Biochemist: An aspartate sits on a helix in the middle of this site, a charge beside a hydrophobic patch. The target is thymidylate synthase from Lentisphaerota, possibly just one domain, and the binder is a nanobody.

Target: MELKAKTVIARSPDQESAYLDGEIVMMNVENGNYYNFNEVGTRIWELIEKNPLTIEEIAEKIFEEFEVTREVSLEDTIKFSKKIYEWGLIKVQ

Starting nanobody: EVQLVESGGGVVQPGGSLRLSCVASRITVEYRTMAWYRQTPGNQRDWLATIGFFGSKDYADSVKGRFTVSRDNAKNTVYLQMNSLRPEDTALYYCRDNIRGYWGQGTLVTVSS

Predicted structure:
Amino acid sequence: MELKAKTVIARSPDQESAYLDGEIVMMNVENGNYYNFNEVGTRIWELIEKNPLTIEEIAEKIFEEFEVTREVSLEDTIKFSKKIYEWGLIKVQ
Amino acid sequence: EVQLVESGGGVVQPGGSLRLSCVASRITVEYRTMAWYRQTPGNQRDWLATIGFFGSKDYADSVKGRFTVSRDNAKNTVYLQMNSLRPEDTALYYCRDNIRGYWGQGTLVTVSS
């Protein structure tokens, strides 16, 4: 599936997460794989905790909160979202 | 405490290549936005390259096509591959953790015949 700036993403019901040493560890409950994504990945996960967001909304927050360019923020948020979608951690709305 | 240690600087002839390393401790470089800067005497630090948290890269126009930023997660290290070096690339090169704002101590690159 091709994800774009306007794509709305939300946490999958088929995942769990917990903090370990101040960072989020995510698990796909079907395959038991664990994922950790450092501060930026943790922040993205937190942003979609309660409400779905578009990828561009997420990328703008990352641009505002971390010292990256808008281009890197958007490109990496798209790539990250595609990967965690492939890993079953998020759903597209 | 977080430490970033740059290495790999030295003296090289114009047209030559160097690979700088930035070894991190007390932070993990995987999924972290990291950057390279350089500074000449009397000037502010100039941004050169950023590697984003998921691998996207951006470069200053002055180094685009000549420099490549990368990372090795197993070694907790960020690299700057510098090709086609010019005398104006002579500077003190810094690695930066763009998440927390930590700087390394710098490694000197001198490009001279």

Numbering runs sequentially along each chain, with no antibody scheme. How do the two meet?

Structural biologist: That aspartate is the target's Asp76, which hydrogen-bonds to the backbone of the nanobody's CDR2. CDR1 lies against target residues Phe37 to Glu39, and CDR3 reaches Glu39, Phe66 and Glu67. Every structure and every effect on binding we discuss is computed, not measured.

Biochemist: Each mutant builds on the best nanobody so far, the reference. What about Phe54→Met/Arg100→Lys?

Structural biologist: It ranks better and becomes the reference. Met54 in CDR2 keeps the phenylalanine's packing on the target's Asp76, Lys79, Phe80 and Lys83, while Lys100 in CDR3 keeps the salt bridge to target Glu39. The binder's Ser56 gains packing on target Glu75. A flexible methionine may fit that surface more easily, but neither mutation is isolated.

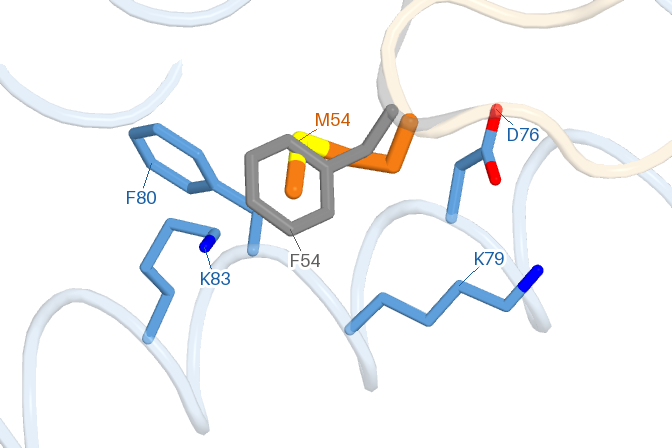
Phe54→Met, with the old side chain gray, the new one orange, and target Asp76, Lys79, Phe80 and Lys83 blue. Only one of the repeated predictions is pictured each time, with dashes for its possible hydrogen bonds; a bond that most other predictions lack is treated as absent in the text.

Biochemist: And Gly52→Trp, in CDR2?

Structural biologist: That is expected to hurt badly, and no reliable pose emerges. Gly52 only grazes the target's Val72 and Asp76. Tryptophan probably needs more room than this spot offers.

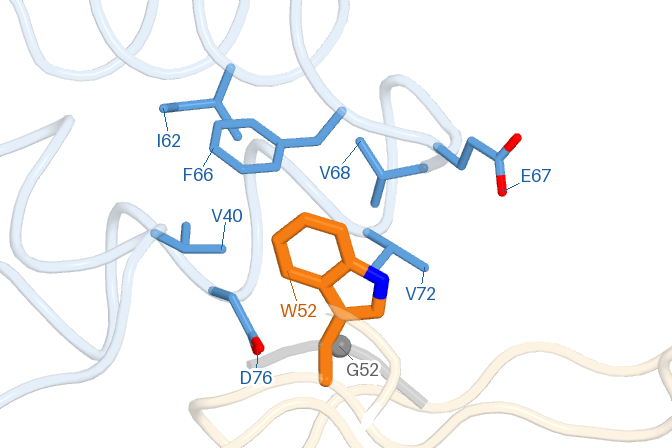
Gly52→Trp among target Val40, Ile62, Phe66, Val68, Val72 and Asp76.

Biochemist: Phe53→Tyr/Ser56→His/Lys100→Arg?

Structural biologist: It ranks far worse, with no trustworthy placement. In the reference, Phe53 nestles against target Val40, Ile44, Asp76 and Phe80, and Ser56 hydrogen-bonds to Glu75, Asp76 and Lys79. Arg100 restores the starting residue, so I suspect crowding in CDR2.

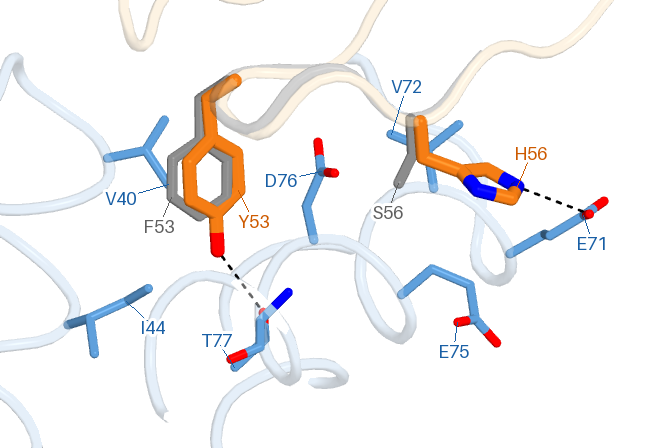
Phe53→Tyr/Ser56→His near target Val40, Ile44, Val72, Glu75 and Asp76.

Biochemist: What of Thr28→Gln/Tyr31→Ser/Gly52→Trp?

Structural biologist: By the model it is much less likely to bind, and its pose is uncertain. In CDR1, Thr28 normally bonds through its backbone to target Asn38, and Tyr31 rests on Phe37. Trp52 is damaging alone, so we learn little about those two.

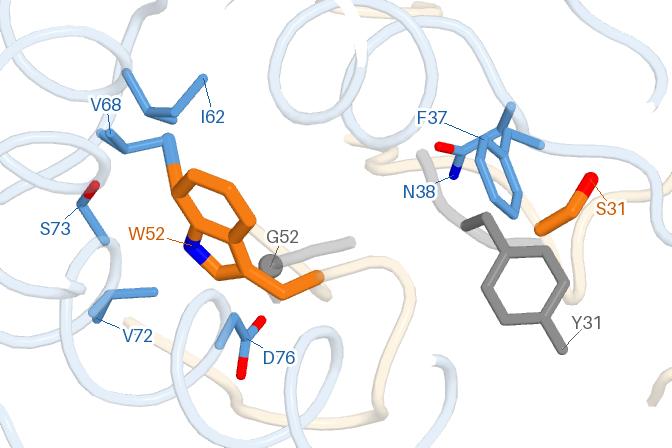
Gly52→Trp/Tyr31→Ser with target Phe37, Asn38, Val68, Val72 and Asp76.

Biochemist: Ile99→Thr, in CDR3?

Structural biologist: This is expected to help, and it carries forward. Threonine lies against the target's Glu39 and Phe66 just as isoleucine does, and a smaller, more polar group may suit the neighboring carboxylate. The contacts don't show why it wins, though: binder Thr28 and Arg32 actually lose hydrogen bonds to target Asn38.

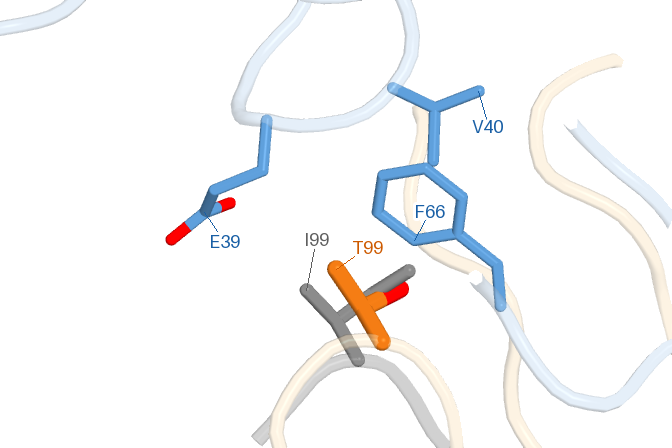
Ile99→Thr beside target Glu39, Val40 and Phe66.

Biochemist: Then Tyr31→Glu/Phe53→Met/Thr99→Val?

Structural biologist: The ranking falls sharply, and the model cannot settle on a pose. The mutant gives up the rings that meet target Phe37 and the patch around Phe80, plus the hydroxyl near Glu39. Any of these could matter.

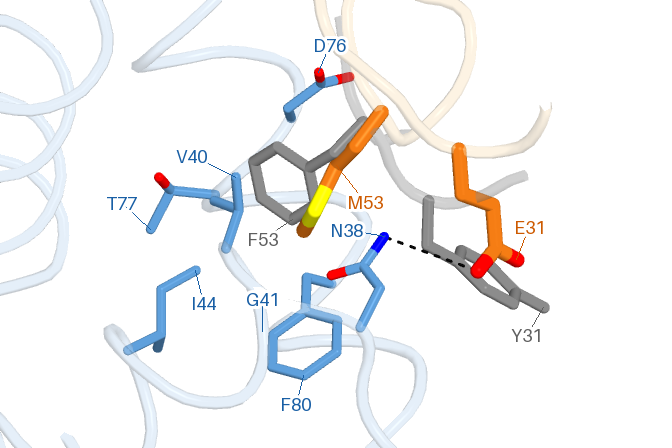
Phe53→Met/Tyr31→Glu with target Asn38, Val40, Ile44, Asp76 and Phe80.

Biochemist: How does Thr33→His/Gly55→Asn/Asp58→Ser fare?

Structural biologist: It ranks better and is the new reference. In CDR1, Thr33 reaches only target Val68, whereas His33 also covers Val40 and Phe66. Ser58 gives up a hydrogen bond to target Thr69 but removes a negative charge near Glu71. Asn55 loses glycine's backbone bond to Asp76. Elsewhere, binder Arg32 regains its bond to Asn38, and Met54 and Asn98 add backbone bonds to Lys79 and Glu67, respectively. Fuller packing and less repulsion are plausible reasons, but the credit is shared.

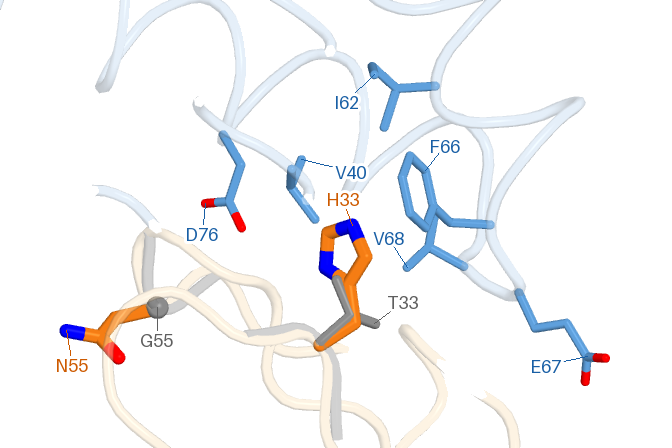
Thr33→His/Gly55→Asn with target Val40, Phe66, Val68 and Asp76.

Biochemist: Thr28→Asn/Gly52→Phe/Ser58→Gly?

Structural biologist: This one ranks far worse. Phe52 packs widely, on target Val40, Ile62, Phe66, Val68, Val72 and Asp76, but the binder's His33 loses Val40 and Phe66, suggesting that the rings compete for space. Asn28 also loses threonine's hydrogen bond to target Asn38, while position 58 stays marginal. Extra contact is no gain in itself.

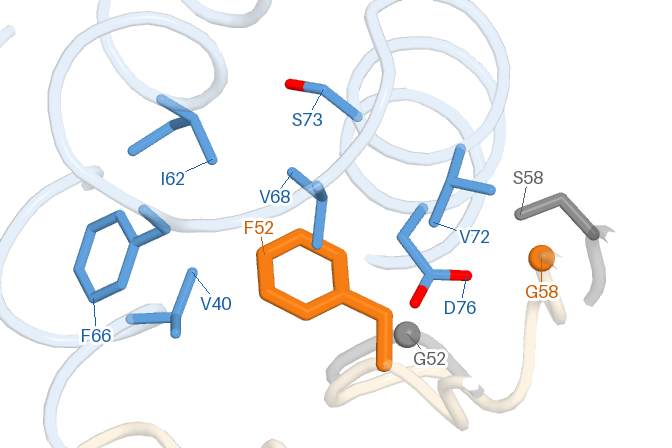
Thr28→Asn, Gly52→Phe and Ser58→Gly are represented by the latter two, near target Val40, Ile62, Phe66, Val68 and Val72.

Biochemist: What happens with Ser58→Phe/Asn98→Tyr?

Structural biologist: The model makes it far less likely to bind. Phe58 gains packing on target Glu71 and Val72. Tyr98 still touches Glu67 but loses asparagine's hydrogen bonds to that residue's backbone. Either bulky ring might be disturbing the fit.

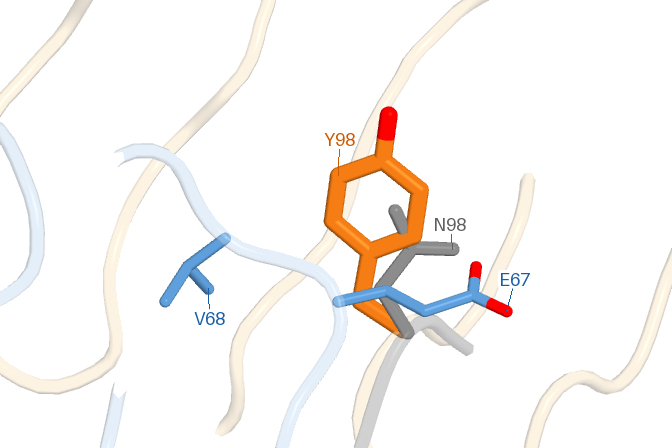
Asn98→Tyr beside target Glu67 and Val68.

Biochemist: Phe53→Arg/Ser56→Ala/Arg96→His?

Structural biologist: It is expected to hurt greatly, and no dependable pose appears. Ala56 lacks serine's hydroxyl, and His96 replaces the arginine that pairs with target Glu67. Arg53 would put a charge into a largely hydrophobic pocket, which looks costly but isn't tested alone.

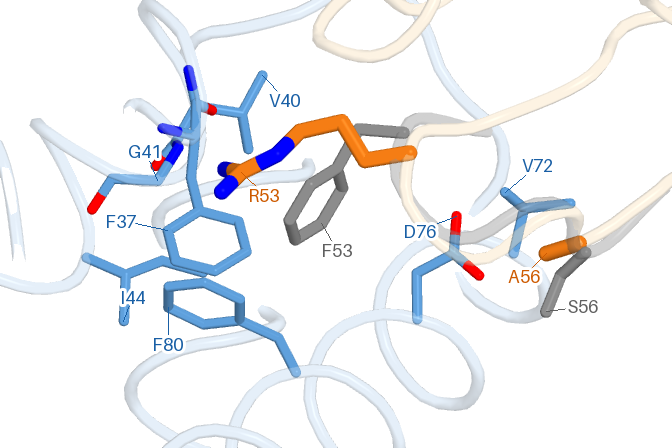
Phe53→Arg/Ser56→Ala, laid onto the reference pose, with target Val40, Ile44, Val72, Asp76 and Phe80.

Biochemist: And Arg96→Pro by itself, in CDR3?

Structural biologist: It ranks about the same, so the reference stays. The salt bridge to target Glu67 disappears, and the binder's Asn98 loses its hydrogen bonds there. However, the binder's Tyr37 now packs against Glu67 and hydrogen-bonds to it, perhaps compensating. The salt bridge appears dispensable.

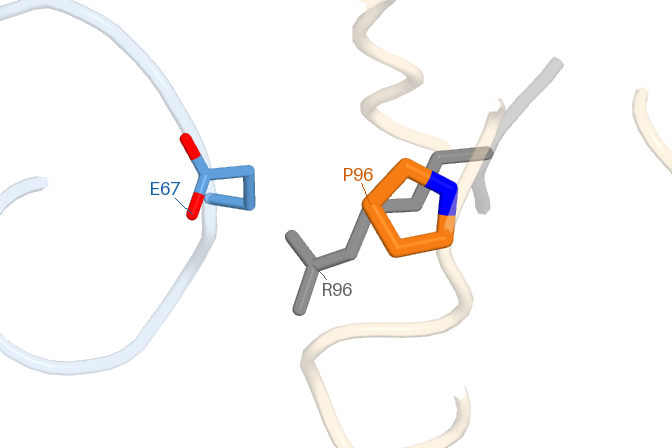
Arg96→Pro next to target Glu67.

Biochemist: Ser56→Ala/Arg96→Lys/Asn98→Pro?

Structural biologist: The ranking hardly moves, and the mutations are not kept. Ala56 loses the side-chain hydrogen bonds but packs on target Val72, Glu75 and Asp76, keeping its backbone bond to Asp76. Lys96 preserves the salt bridge to Glu67, which Pro98 touches and binder Tyr37 hydrogen-bonds. Smallness may matter more than the hydroxyl at 56, and Asn98's bonds seem replaceable too.

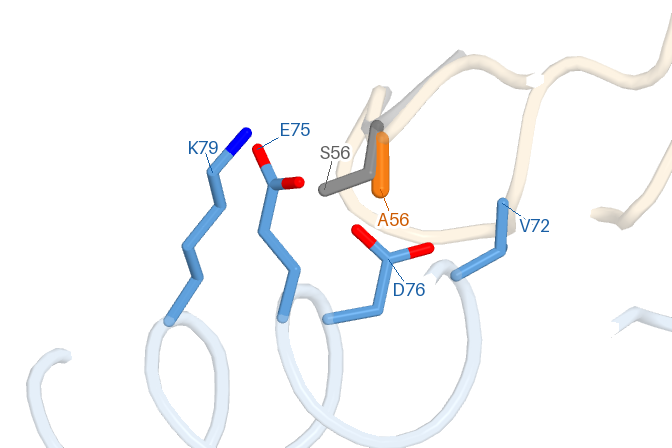
Ser56→Ala with target Val72, Glu75, Asp76 and Lys79.

Biochemist: Thr28→Gly/Gly52→Ser/Phe53→His?

Structural biologist: It ranks much worse, without a credible pose. Gly28 has no side chain to offer target Asn38, Ser52 adds volume near Val72 and Asp76, and His53 brings a polar ring to the hydrophobic pocket. Their effects can't be separated.

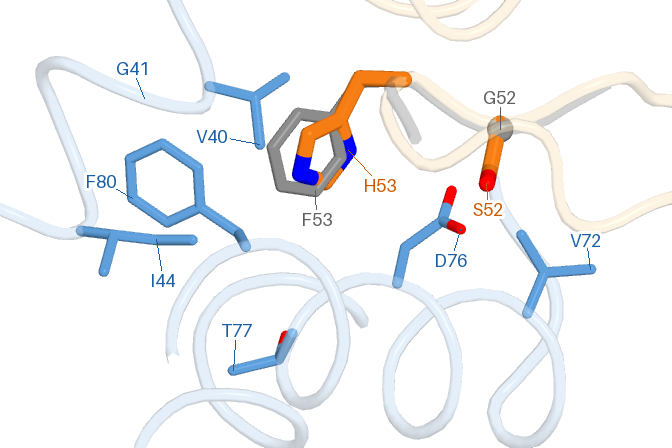
Phe53→His/Gly52→Ser, laid onto the reference pose, with target Val40, Ile44, Val72, Asp76 and Phe80.

Biochemist: What about Asn55→Phe/Ser56→Thr?

Structural biologist: A large drop in the ranking, and the placement is unreliable. Asn55 only brushes target Asp76 and Lys79, while Ser56 sits snugly against that helix. Phenylalanine might strain the CDR2 turn, or threonine's branch might crowd the helix.

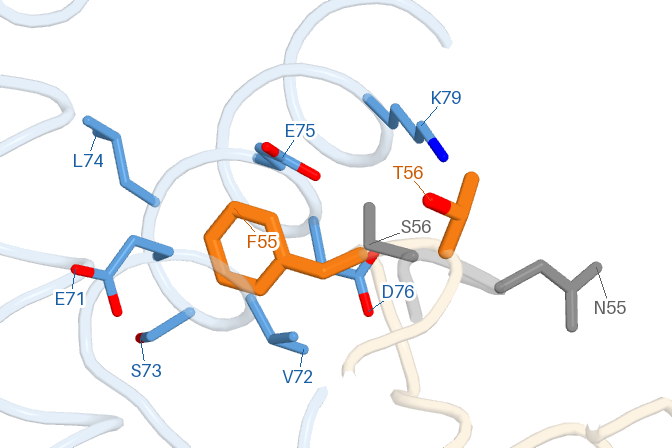
Ser56→Thr/Asn55→Phe, laid onto the reference pose, with target Val72, Glu75, Asp76 and Lys79.

Biochemist: Phe53→Ile/Ser56→Asp/Thr99→Lys?

Structural biologist: By the model, binding becomes far less likely, with no convincing pose. Ile53 lacks the flat ring, Asp56 would bring negative charge to the target's Glu75 and Asp76, and Lys99 puts a long chain where threonine meets Glu39 and Phe66. Repulsion at 56 is one plausible cause.

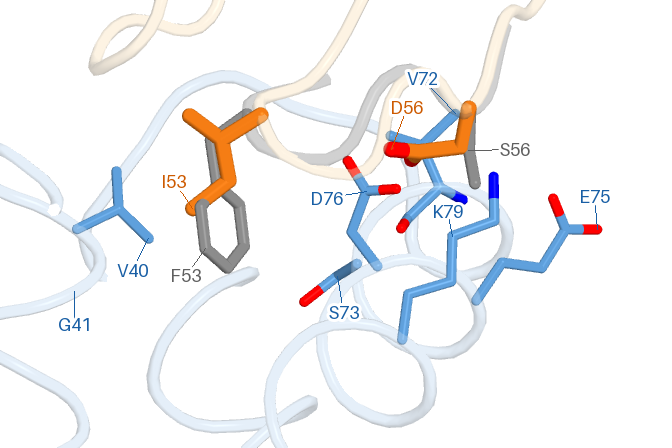
Phe53→Ile/Ser56→Asp, laid onto the reference pose, with target Val40, Val72, Glu75, Asp76 and Lys79.

Biochemist: Phe53→Tyr/Arg96→Glu/Asn98→Thr?

Structural biologist: It ranks far worse. Tyr53 keeps phenylalanine's contacts and adds hydrogen bonds to target Thr77. Glu96 turns the salt bridge with Glu67 into a meeting of like charges, and Thr98 keeps only part of asparagine's bonding there. Binder Met54 also loses its backbone bond to target Lys79. Since proline is tolerated at 96, repulsion is a likelier culprit than the missing bridge, though burying tyrosine's hydroxyl may cost something too.

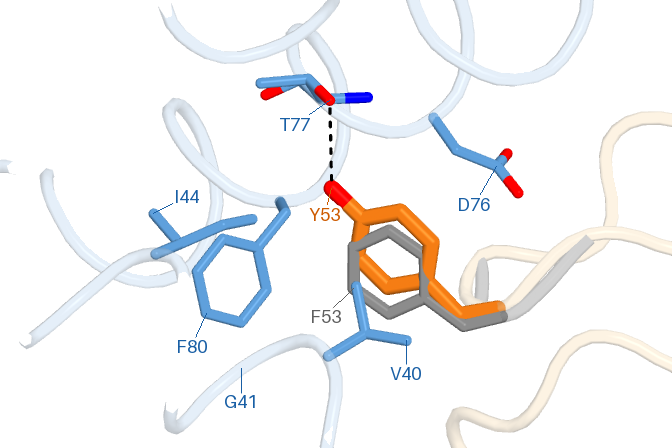
Phe53→Tyr with target Val40, Ile44, Asp76, Thr77 and Phe80.

Biochemist: And Glu30→Ile/Gly52→Glu/Phe53→Tyr?

Structural biologist: That is expected to hurt severely, and the model finds no firm pose. Glu30 bonds to target Asn38 through its backbone, which isoleucine could also do. Glu52 would add bulk and negative charge beside Asp76, making it a suspect along with Tyr53.

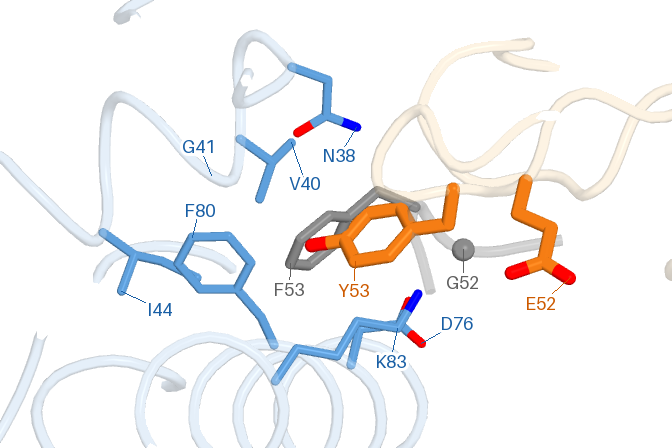
Phe53→Tyr/Gly52→Glu with target Val40, Ile44, Asp76, Phe80 and Lys83.

Biochemist: Which design comes out best overall?

Structural biologist: The one carrying Thr33→His/Phe54→Met/Gly55→Asn/Asp58→Ser/Ile99→Thr/Arg100→Lys. It ranks far better than the start, and its predicted interface is confident.

Final nanobody: EVQLVESGGGVVQPGGSLRLSCVASRITVEYRHMAWYRQTPGNQRDWLATIGFMNSKSYADSVKGRFTVSRDNAKNTVYLQMNSLRPEDTALYYCRDNTKGYWGQGTLVTVSS

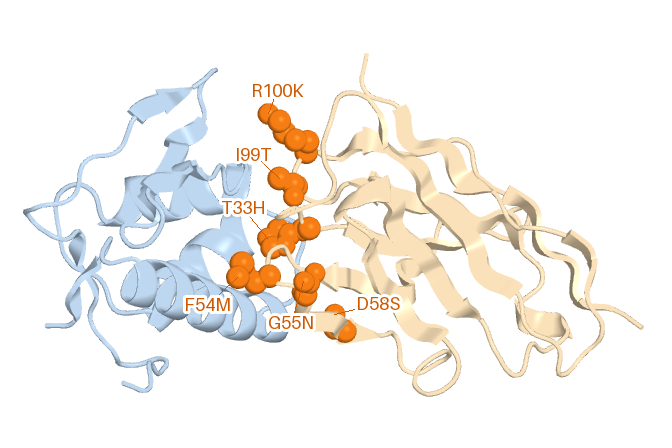
The final complex, with the target pale blue, the binder pale orange, and side chains that differ from the start as orange spheres.

Biochemist: So what does this target want from a binder?

Structural biologist: The predictions favor a compact CDR2 whose backbone bonds to the target's Asp76. That means glycine at 52, a small serine or alanine at 56, and Phe53 in the pocket of target Val40, Ile44 and Phe80, with Met54 alongside. Every mutant replacing Phe53 ranks far worse, although none changes it alone.

In the favored CDR1, His33 covers target Val40, Phe66 and Val68, Tyr31 rests on Phe37, and Thr28, Glu30 and Arg32 bond to Asn38, with Arg32 also pairing with Glu39. In CDR3, threonine is preferred to isoleucine at 99, while 96 and 98 allow some variation around target Glu67.

The predictions argue against bulk at 52 and, less firmly because those mutations come in groups, against larger side chains at 56, big rings at 55, 58 or 98, and acidic residues facing the target's Glu67, Glu71, Glu75 or Asp76.